The starting design is a nanobody that lies across a largely helical face of its target, the cobalamin biosynthesis protein CbiX.

Target: MAAPYIILLAHGSRDPQWKVPFERLHEQLSARHENVALAYWELTEPSLEQIVASVQAQGVTHCKVLPLFFSQGKHLREDLPAQIESLEQRHGLTLELLPPVGEHPSFAGFMELLISELISKEVAVP

Starting nanobody: EVQLVESGGGLVQAGGSLRLSCVASGITVSRSSLAWYRQPPGNERDWVATIQRSLTVYADSVKGRFTVSRDNAKNTLYLQMNSLEPEDTATYYCWDYSNEIWGQGTLVTVSS

Numbering runs sequentially along each chain, not by an antibody scheme. The binder's CDR3 lies along the helix carrying target Q17, V20, E23, R24 and E27, while CDR1 meets target H26 and E27. CDR2 stretches from target S30 across the strand residue L38 to the helix spanning target Q50 to Q58, and framework W47 rests on target E45, P46 and Q50.

All structures and outcomes here reflect how a prediction model sees the interface, and none is a laboratory measurement. Each round modifies the reference, the best design up to that point, and is judged against it.

## Round 1: L55W

Binder L55, in CDR2, packs against target I51, S54 and V55. Replacing it with tryptophan is predicted to impair binding severely, and the starting design remains the reference. The variant has no reliable pose, so its contacts are unknown, but the indole may be too bulky for this spot.

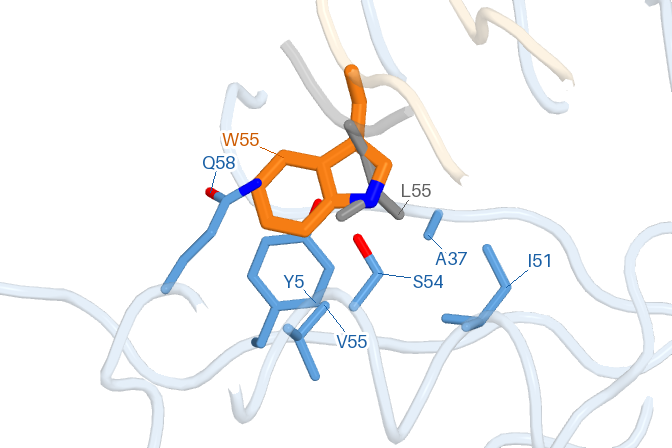
Binder L55W near target I51, S54 and V55, with the old side chain gray, the new one orange and target residues blue. Each close-up shows one of several predicted models, with close polar atoms joined by dashes; the text counts only contacts that most of the models share.

## Round 2: Q52L and R53N

In CDR2, Q52 packs on target H26 and L38 and hydrogen-bonds to the L38 backbone, while R53 rests on target S30 and bonds to its backbone. With both replaced, predicted binding is far weaker, and the pair is dropped. The model cannot place this binder confidently. Leucine lacks glutamine's hydrogen-bonding amide and asparagine lacks arginine's reach, so either could be responsible.

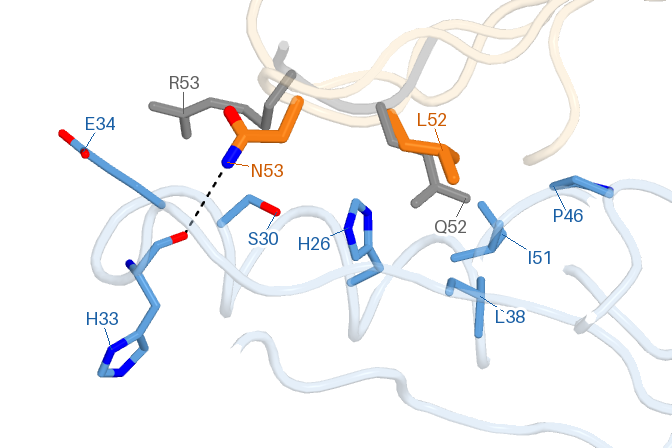
Binder Q52L and R53N near target H26, S30 and L38.

## Round 3: S98V

Binder S98, in CDR3, hydrogen-bonds to target E27 and makes a backbone hydrogen bond with target R24. Valine here is predicted to improve binding and enters the reference. It gives up those bonds and packs against target E23, R24 and E27. Charged side chains have aliphatic stems, and covering these probably pays better than serine's polar contacts.

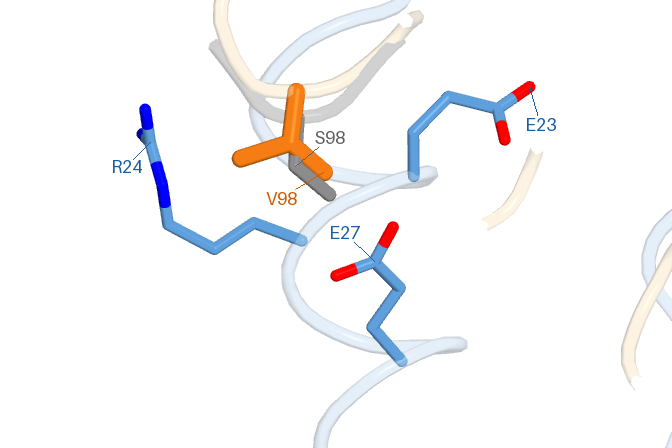
Binder S98V with target E23, R24 and E27.

## Round 4: R31K

R31, in the binder's CDR1, only grazes target E27. Lysine leaves predicted binding essentially unchanged and is not kept. It preserves both the charge and the marginal contact, so the target probably sees little difference.

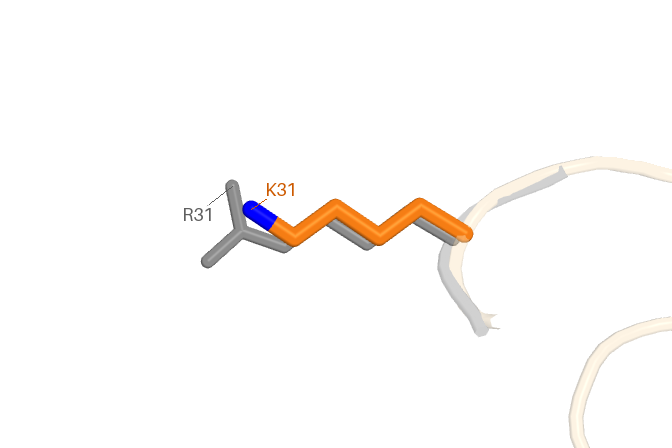
Binder R31K, with no target residue close enough to draw.

## Round 5: R53H and V98R

These substitutions replace binder R53, bonded to the backbone of target S30, and V98, packed on target E23, R24 and E27. Together they are predicted to impair binding, so the reference stands. H53 still touches target S30 but loses the hydrogen bond. R98 forms a salt bridge with target E27, yet sits near the like-charged R24. Repulsion and lost packing may outweigh the bridge, though the two substitutions cannot be separated.

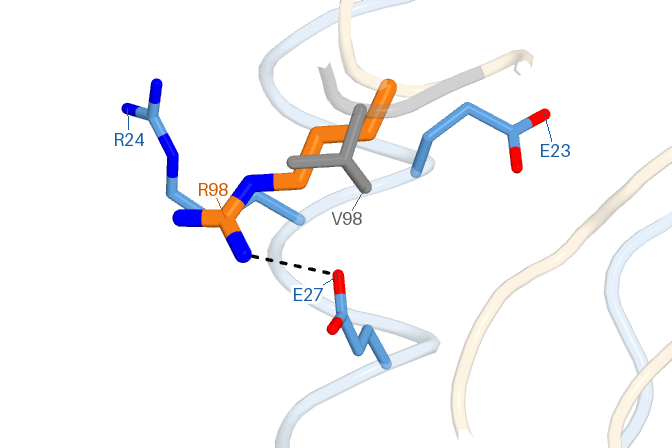
Binder V98R with target E23, R24 and E27.

## Round 6: S32N

Binder S32, in CDR1, makes only glancing contact with target E27. Predicted binding is weaker with asparagine, and serine stays. N32 does gain a hydrogen bond to target E27, so the contacts do not explain the loss.

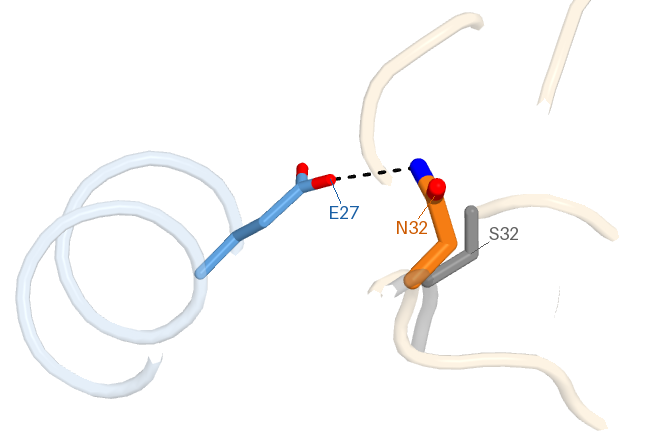
Binder S32N beside target E27.

## Round 7: L55I and V57L

Binder L55 sits against target I51, S54 and V55, and nearby V57 against target P46 and Q50. Changing them to isoleucine and leucine makes predicted binding much weaker, and neither is retained. No dependable pose emerges. Both remain hydrophobic, which suggests that branching or length matters at one or both positions.

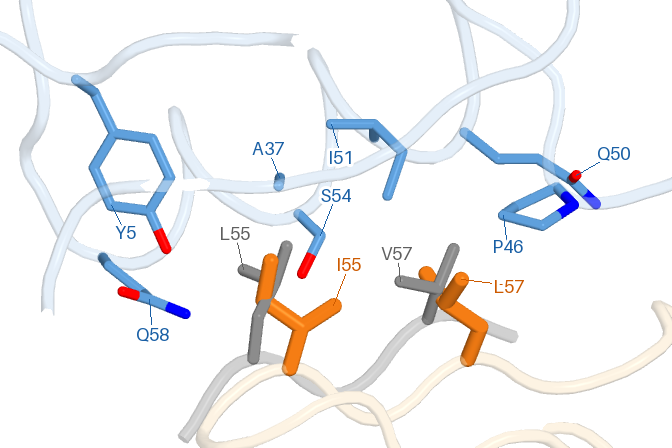
Binder L55I and V57L near target P46, Q50, I51 and S54.

## Round 8: R31K and Y58F

Binder R31 brushes target E27, and Y58, in CDR2, brushes target Q50. The double substitution is predicted to improve binding and becomes the reference. Both new residues remain peripheral, but binder T50 now packs on target P46, while binder S33 loses its backbone hydrogen bond with target E27. Since R31K alone was neutral, Y58F is the likelier contributor, perhaps by letting CDR2 settle differently.

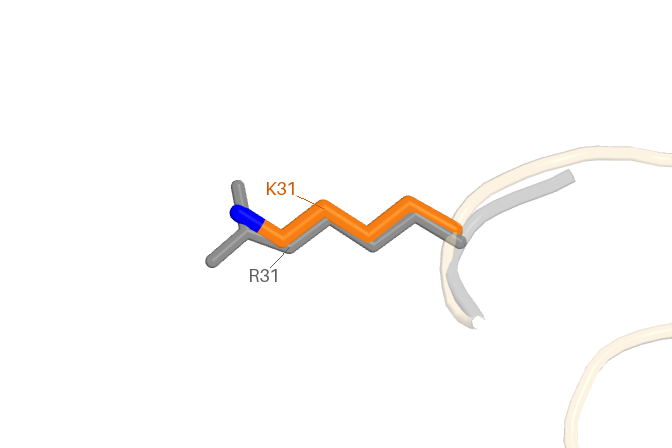
Binder R31K, with no target residue near enough to show.

## Round 9: S33D and V98S

Binder S33, in CDR1, now lightly touches target E23, H26 and E27, and V98 packs on target E23 and R24. Introducing aspartate and restoring serine makes no appreciable difference to predicted binding, so the reference holds. D33 hydrogen-bonds to target H26 and, through backbone, to E27, but brings negative charge close to E23 and E27. Binder S98 recovers its original bonds. Gains and losses may cancel.

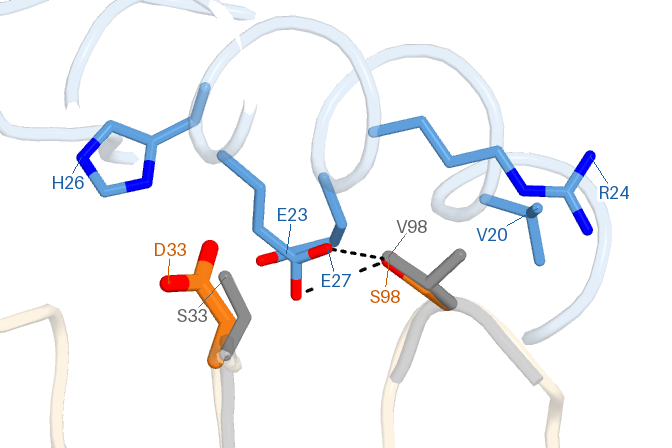
Binder S33D and V98S with target E23, R24, H26 and E27.

## Round 10: K31L

Binder K31 is barely in contact with target E27. With leucine, predicted binding is about the same, and lysine stays. L31 is equally remote, although binder S33 regains contact with target E27. A positive charge at position 31 seems dispensable.

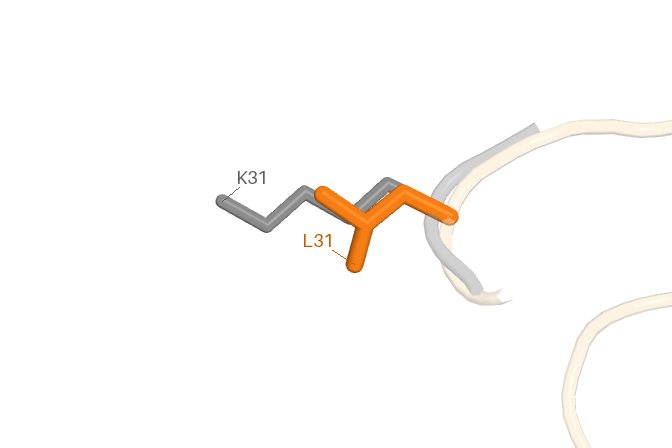
Binder K31L, with no target residue within drawing range.

## Round 11: L55Y

In the reference, binder L55 packs on target S54 and V55. Tyrosine is predicted to impair binding greatly and is discarded. Y55 lies instead against target H26, A37 and I51 and hydrogen-bonds to the L38 backbone. Binder Q52 loses its hold on target L38, and binder T50 leaves target P46. The long, polar-tipped ring appears to compete with Q52 and unseat CDR2.

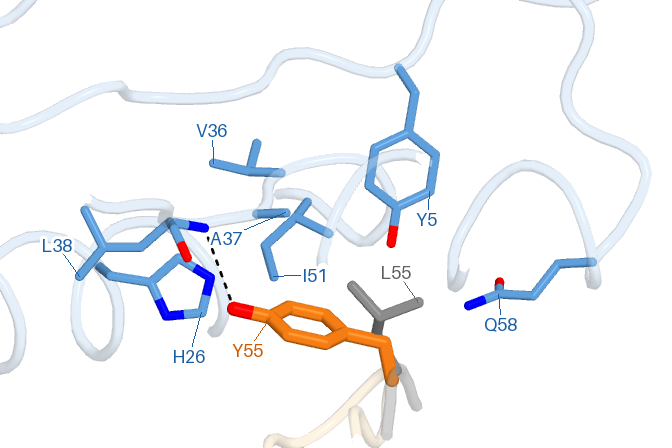
Binder L55Y with target H26, A37, L38 and I51.

## Round 12: L55F

Phenylalanine now replaces the same binder leucine against target S54 and V55. Predicted binding is weaker, and leucine is retained. F55 touches more of the target, including Y5, A37, I51 and Q58, but backbone hydrogen bonds disappear between binder S54 and target Q58 and between binder T56 and target S54. The ring probably fits only by shifting the loop, consistent with the poorer results for the larger aromatics.

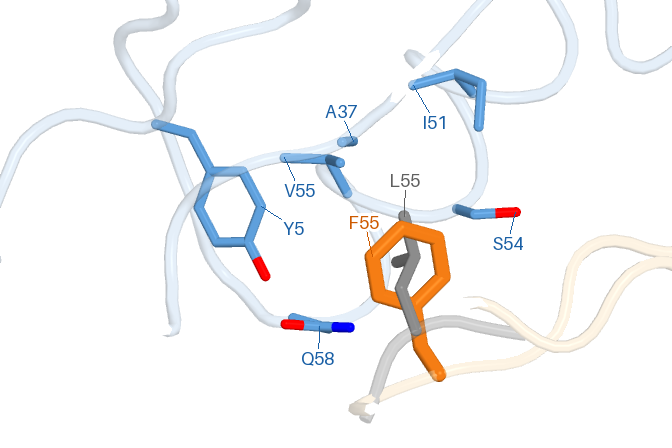
Binder L55F with target Y5, A37, I51, S54, V55 and Q58.

## Round 13: S33N

Binder S33 sits just within reach of target E23, H26 and E27. Asparagine is predicted to improve binding markedly, giving a new reference. N33 hydrogen-bonds to target E23 and H26, packs on E27 and makes a backbone hydrogen bond with it. Binder E100 also engages target Q17. The amide likely suits this acidic patch because it reaches farther than serine and donates hydrogen bonds without adding charge.

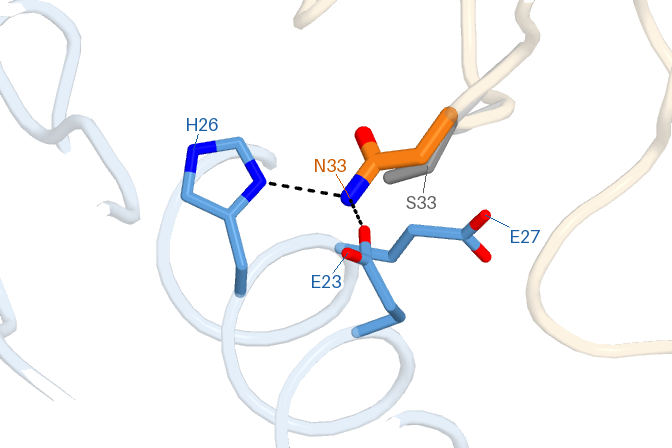
Binder S33N with target E23, H26 and E27.

## Round 14: S54A

The binder's S54, in CDR2, only skims target Q58. Alanine has no clear effect on predicted binding and is not carried forward. It skims the same residue, while binder V57 gains contact with target S54 and binder Y97 leaves target K19. The hydroxyl apparently contributes little.

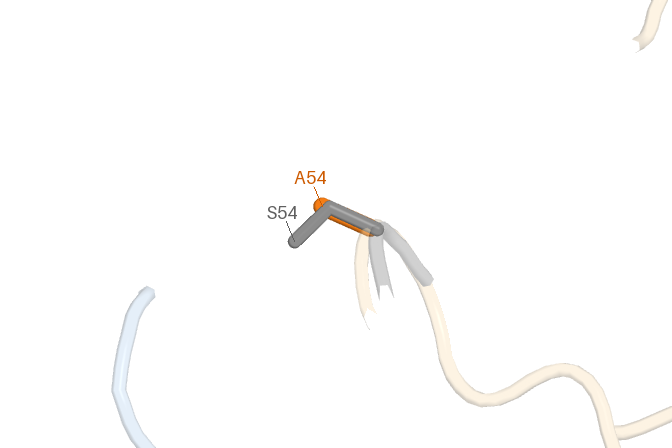
Binder S54A, with no target residue close enough to appear.

## Round 15: K31L and R53F

Binder K31 grazes target E27, and R53 now simply packs on target S30. Predicted binding holds level with leucine and phenylalanine, so the reference is unchanged. L31 stays peripheral, and F53 lies against target E27 and S30. With K31L previously neutral, the ring seems an adequate substitute for arginine's packing.

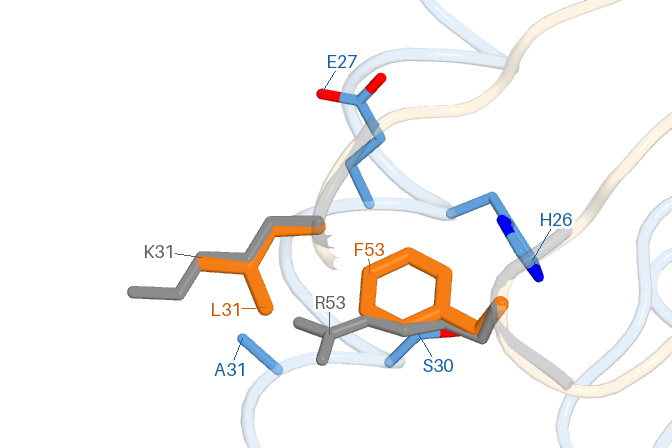
Binder K31L and R53F near target E27 and S30.

## Round 16: N33D

Binder N33 hydrogen-bonds to target E23 and H26 and has packing and backbone contacts with E27. Aspartate is predicted to impair binding, so asparagine stays. D33 keeps the bonds to target H26 and E27, but loses the one to E23 and puts a carboxylate beside both glutamates. The two side chains are nearly identical in shape, which points to charge and the missing donor as the cause.

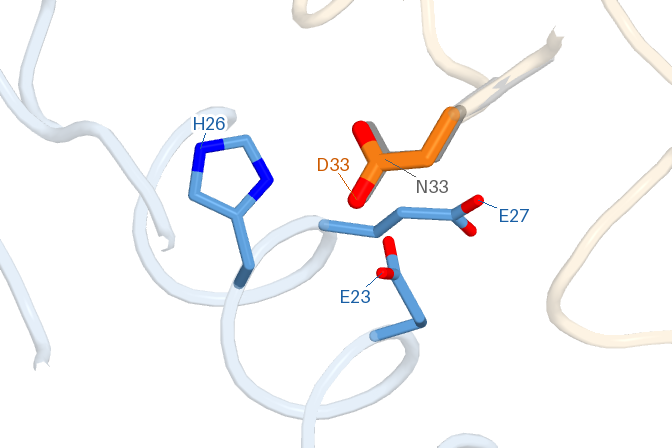
Binder N33D with target E23, H26 and E27.

## Round 17: V98N

Binder V98 rests on target E23, R24 and E27. With asparagine, predicted binding is far weaker, and valine remains. N98 hydrogen-bonds to target R24 and packs on R24 and E27, but no longer on E23, and binder E100 lets go of target Q17. As with serine, polar contacts seem a poor exchange for valine's packing, and here CDR3 may also be displaced.

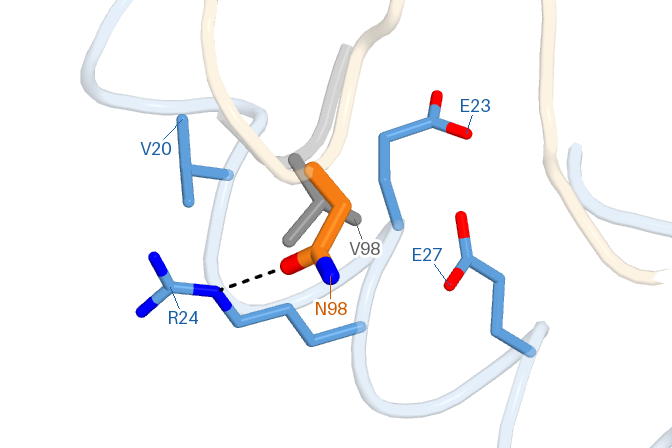
Binder V98N with target V20, E23, R24 and E27.

## Round 18: V57T and E100D

Binder V57 packs on target P46 and Q50, while E100, in CDR3, packs on target Q17 and V20 and bonds to the Q17 backbone. The pair is predicted to impair binding substantially and is set aside. T57 keeps valine's contacts, but brings a hydroxyl to them. The shorter D100 hydrogen-bonds to target Q17 but loses the packing and the backbone bond, and binder Y97 shifts from target K19 toward E45. Added polarity, lost reach or both could account for the drop.

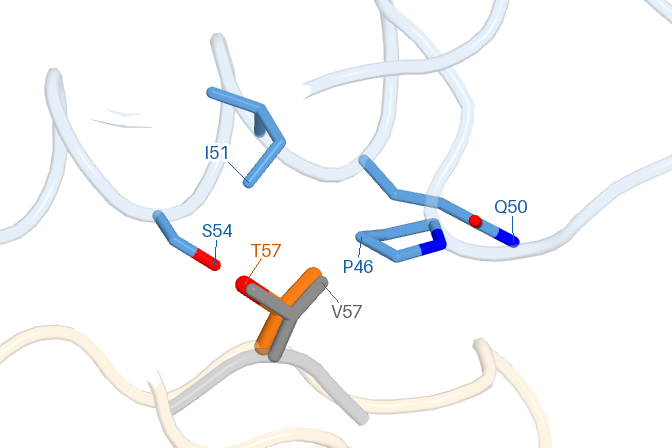
Binder V57T with target P46, Q50, I51 and S54.

## What this target wants

The best design is the reference from round 13, carrying R31K, S33N, Y58F and S98V. Its interface is modelled confidently, and its predicted binding is far stronger than the starting design's.

Final nanobody: EVQLVESGGGLVQAGGSLRLSCVASGITVSKSNLAWYRQPPGNERDWVATIQRSLTVFADSVKGRFTVSRDNAKNTLYLQMNSLEPEDTATYYCWDYVNEIWGQGTLVTVSS

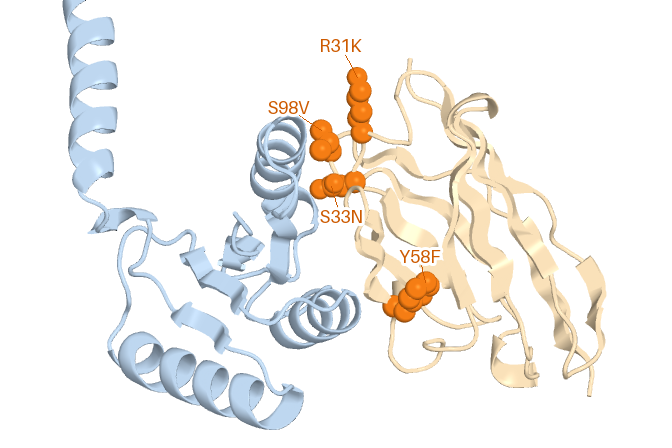
The final complex, with the target pale blue, the binder pale orange and side chains that differ from the start as orange spheres.

Along the helix bearing target E23 to E27, the predictions favor a neutral hydrogen-bond donor at binder position 33 and a compact hydrophobic residue at 98, here asparagine and valine. Binder Y97 and E100 extend that contact toward target K19, V20 and Q17. In CDR2 they favor leucine at 55, with Q52 bonded to the backbone of target L38, and V57, T50 and framework W47 gathered around target P46. The case for Q52, V57 and E100 rests on their contacts and on paired substitutions only. Phenylalanine appears preferable at binder position 58, while 31 and 54, and probably 53, tolerate some change.

The predictions argue against aromatics at binder position 55, negative charge at 33 and asparagine at 32 or 98. On this surface, they favor an added hydrogen bond only when the surrounding fit is preserved, and even then it is no guarantee.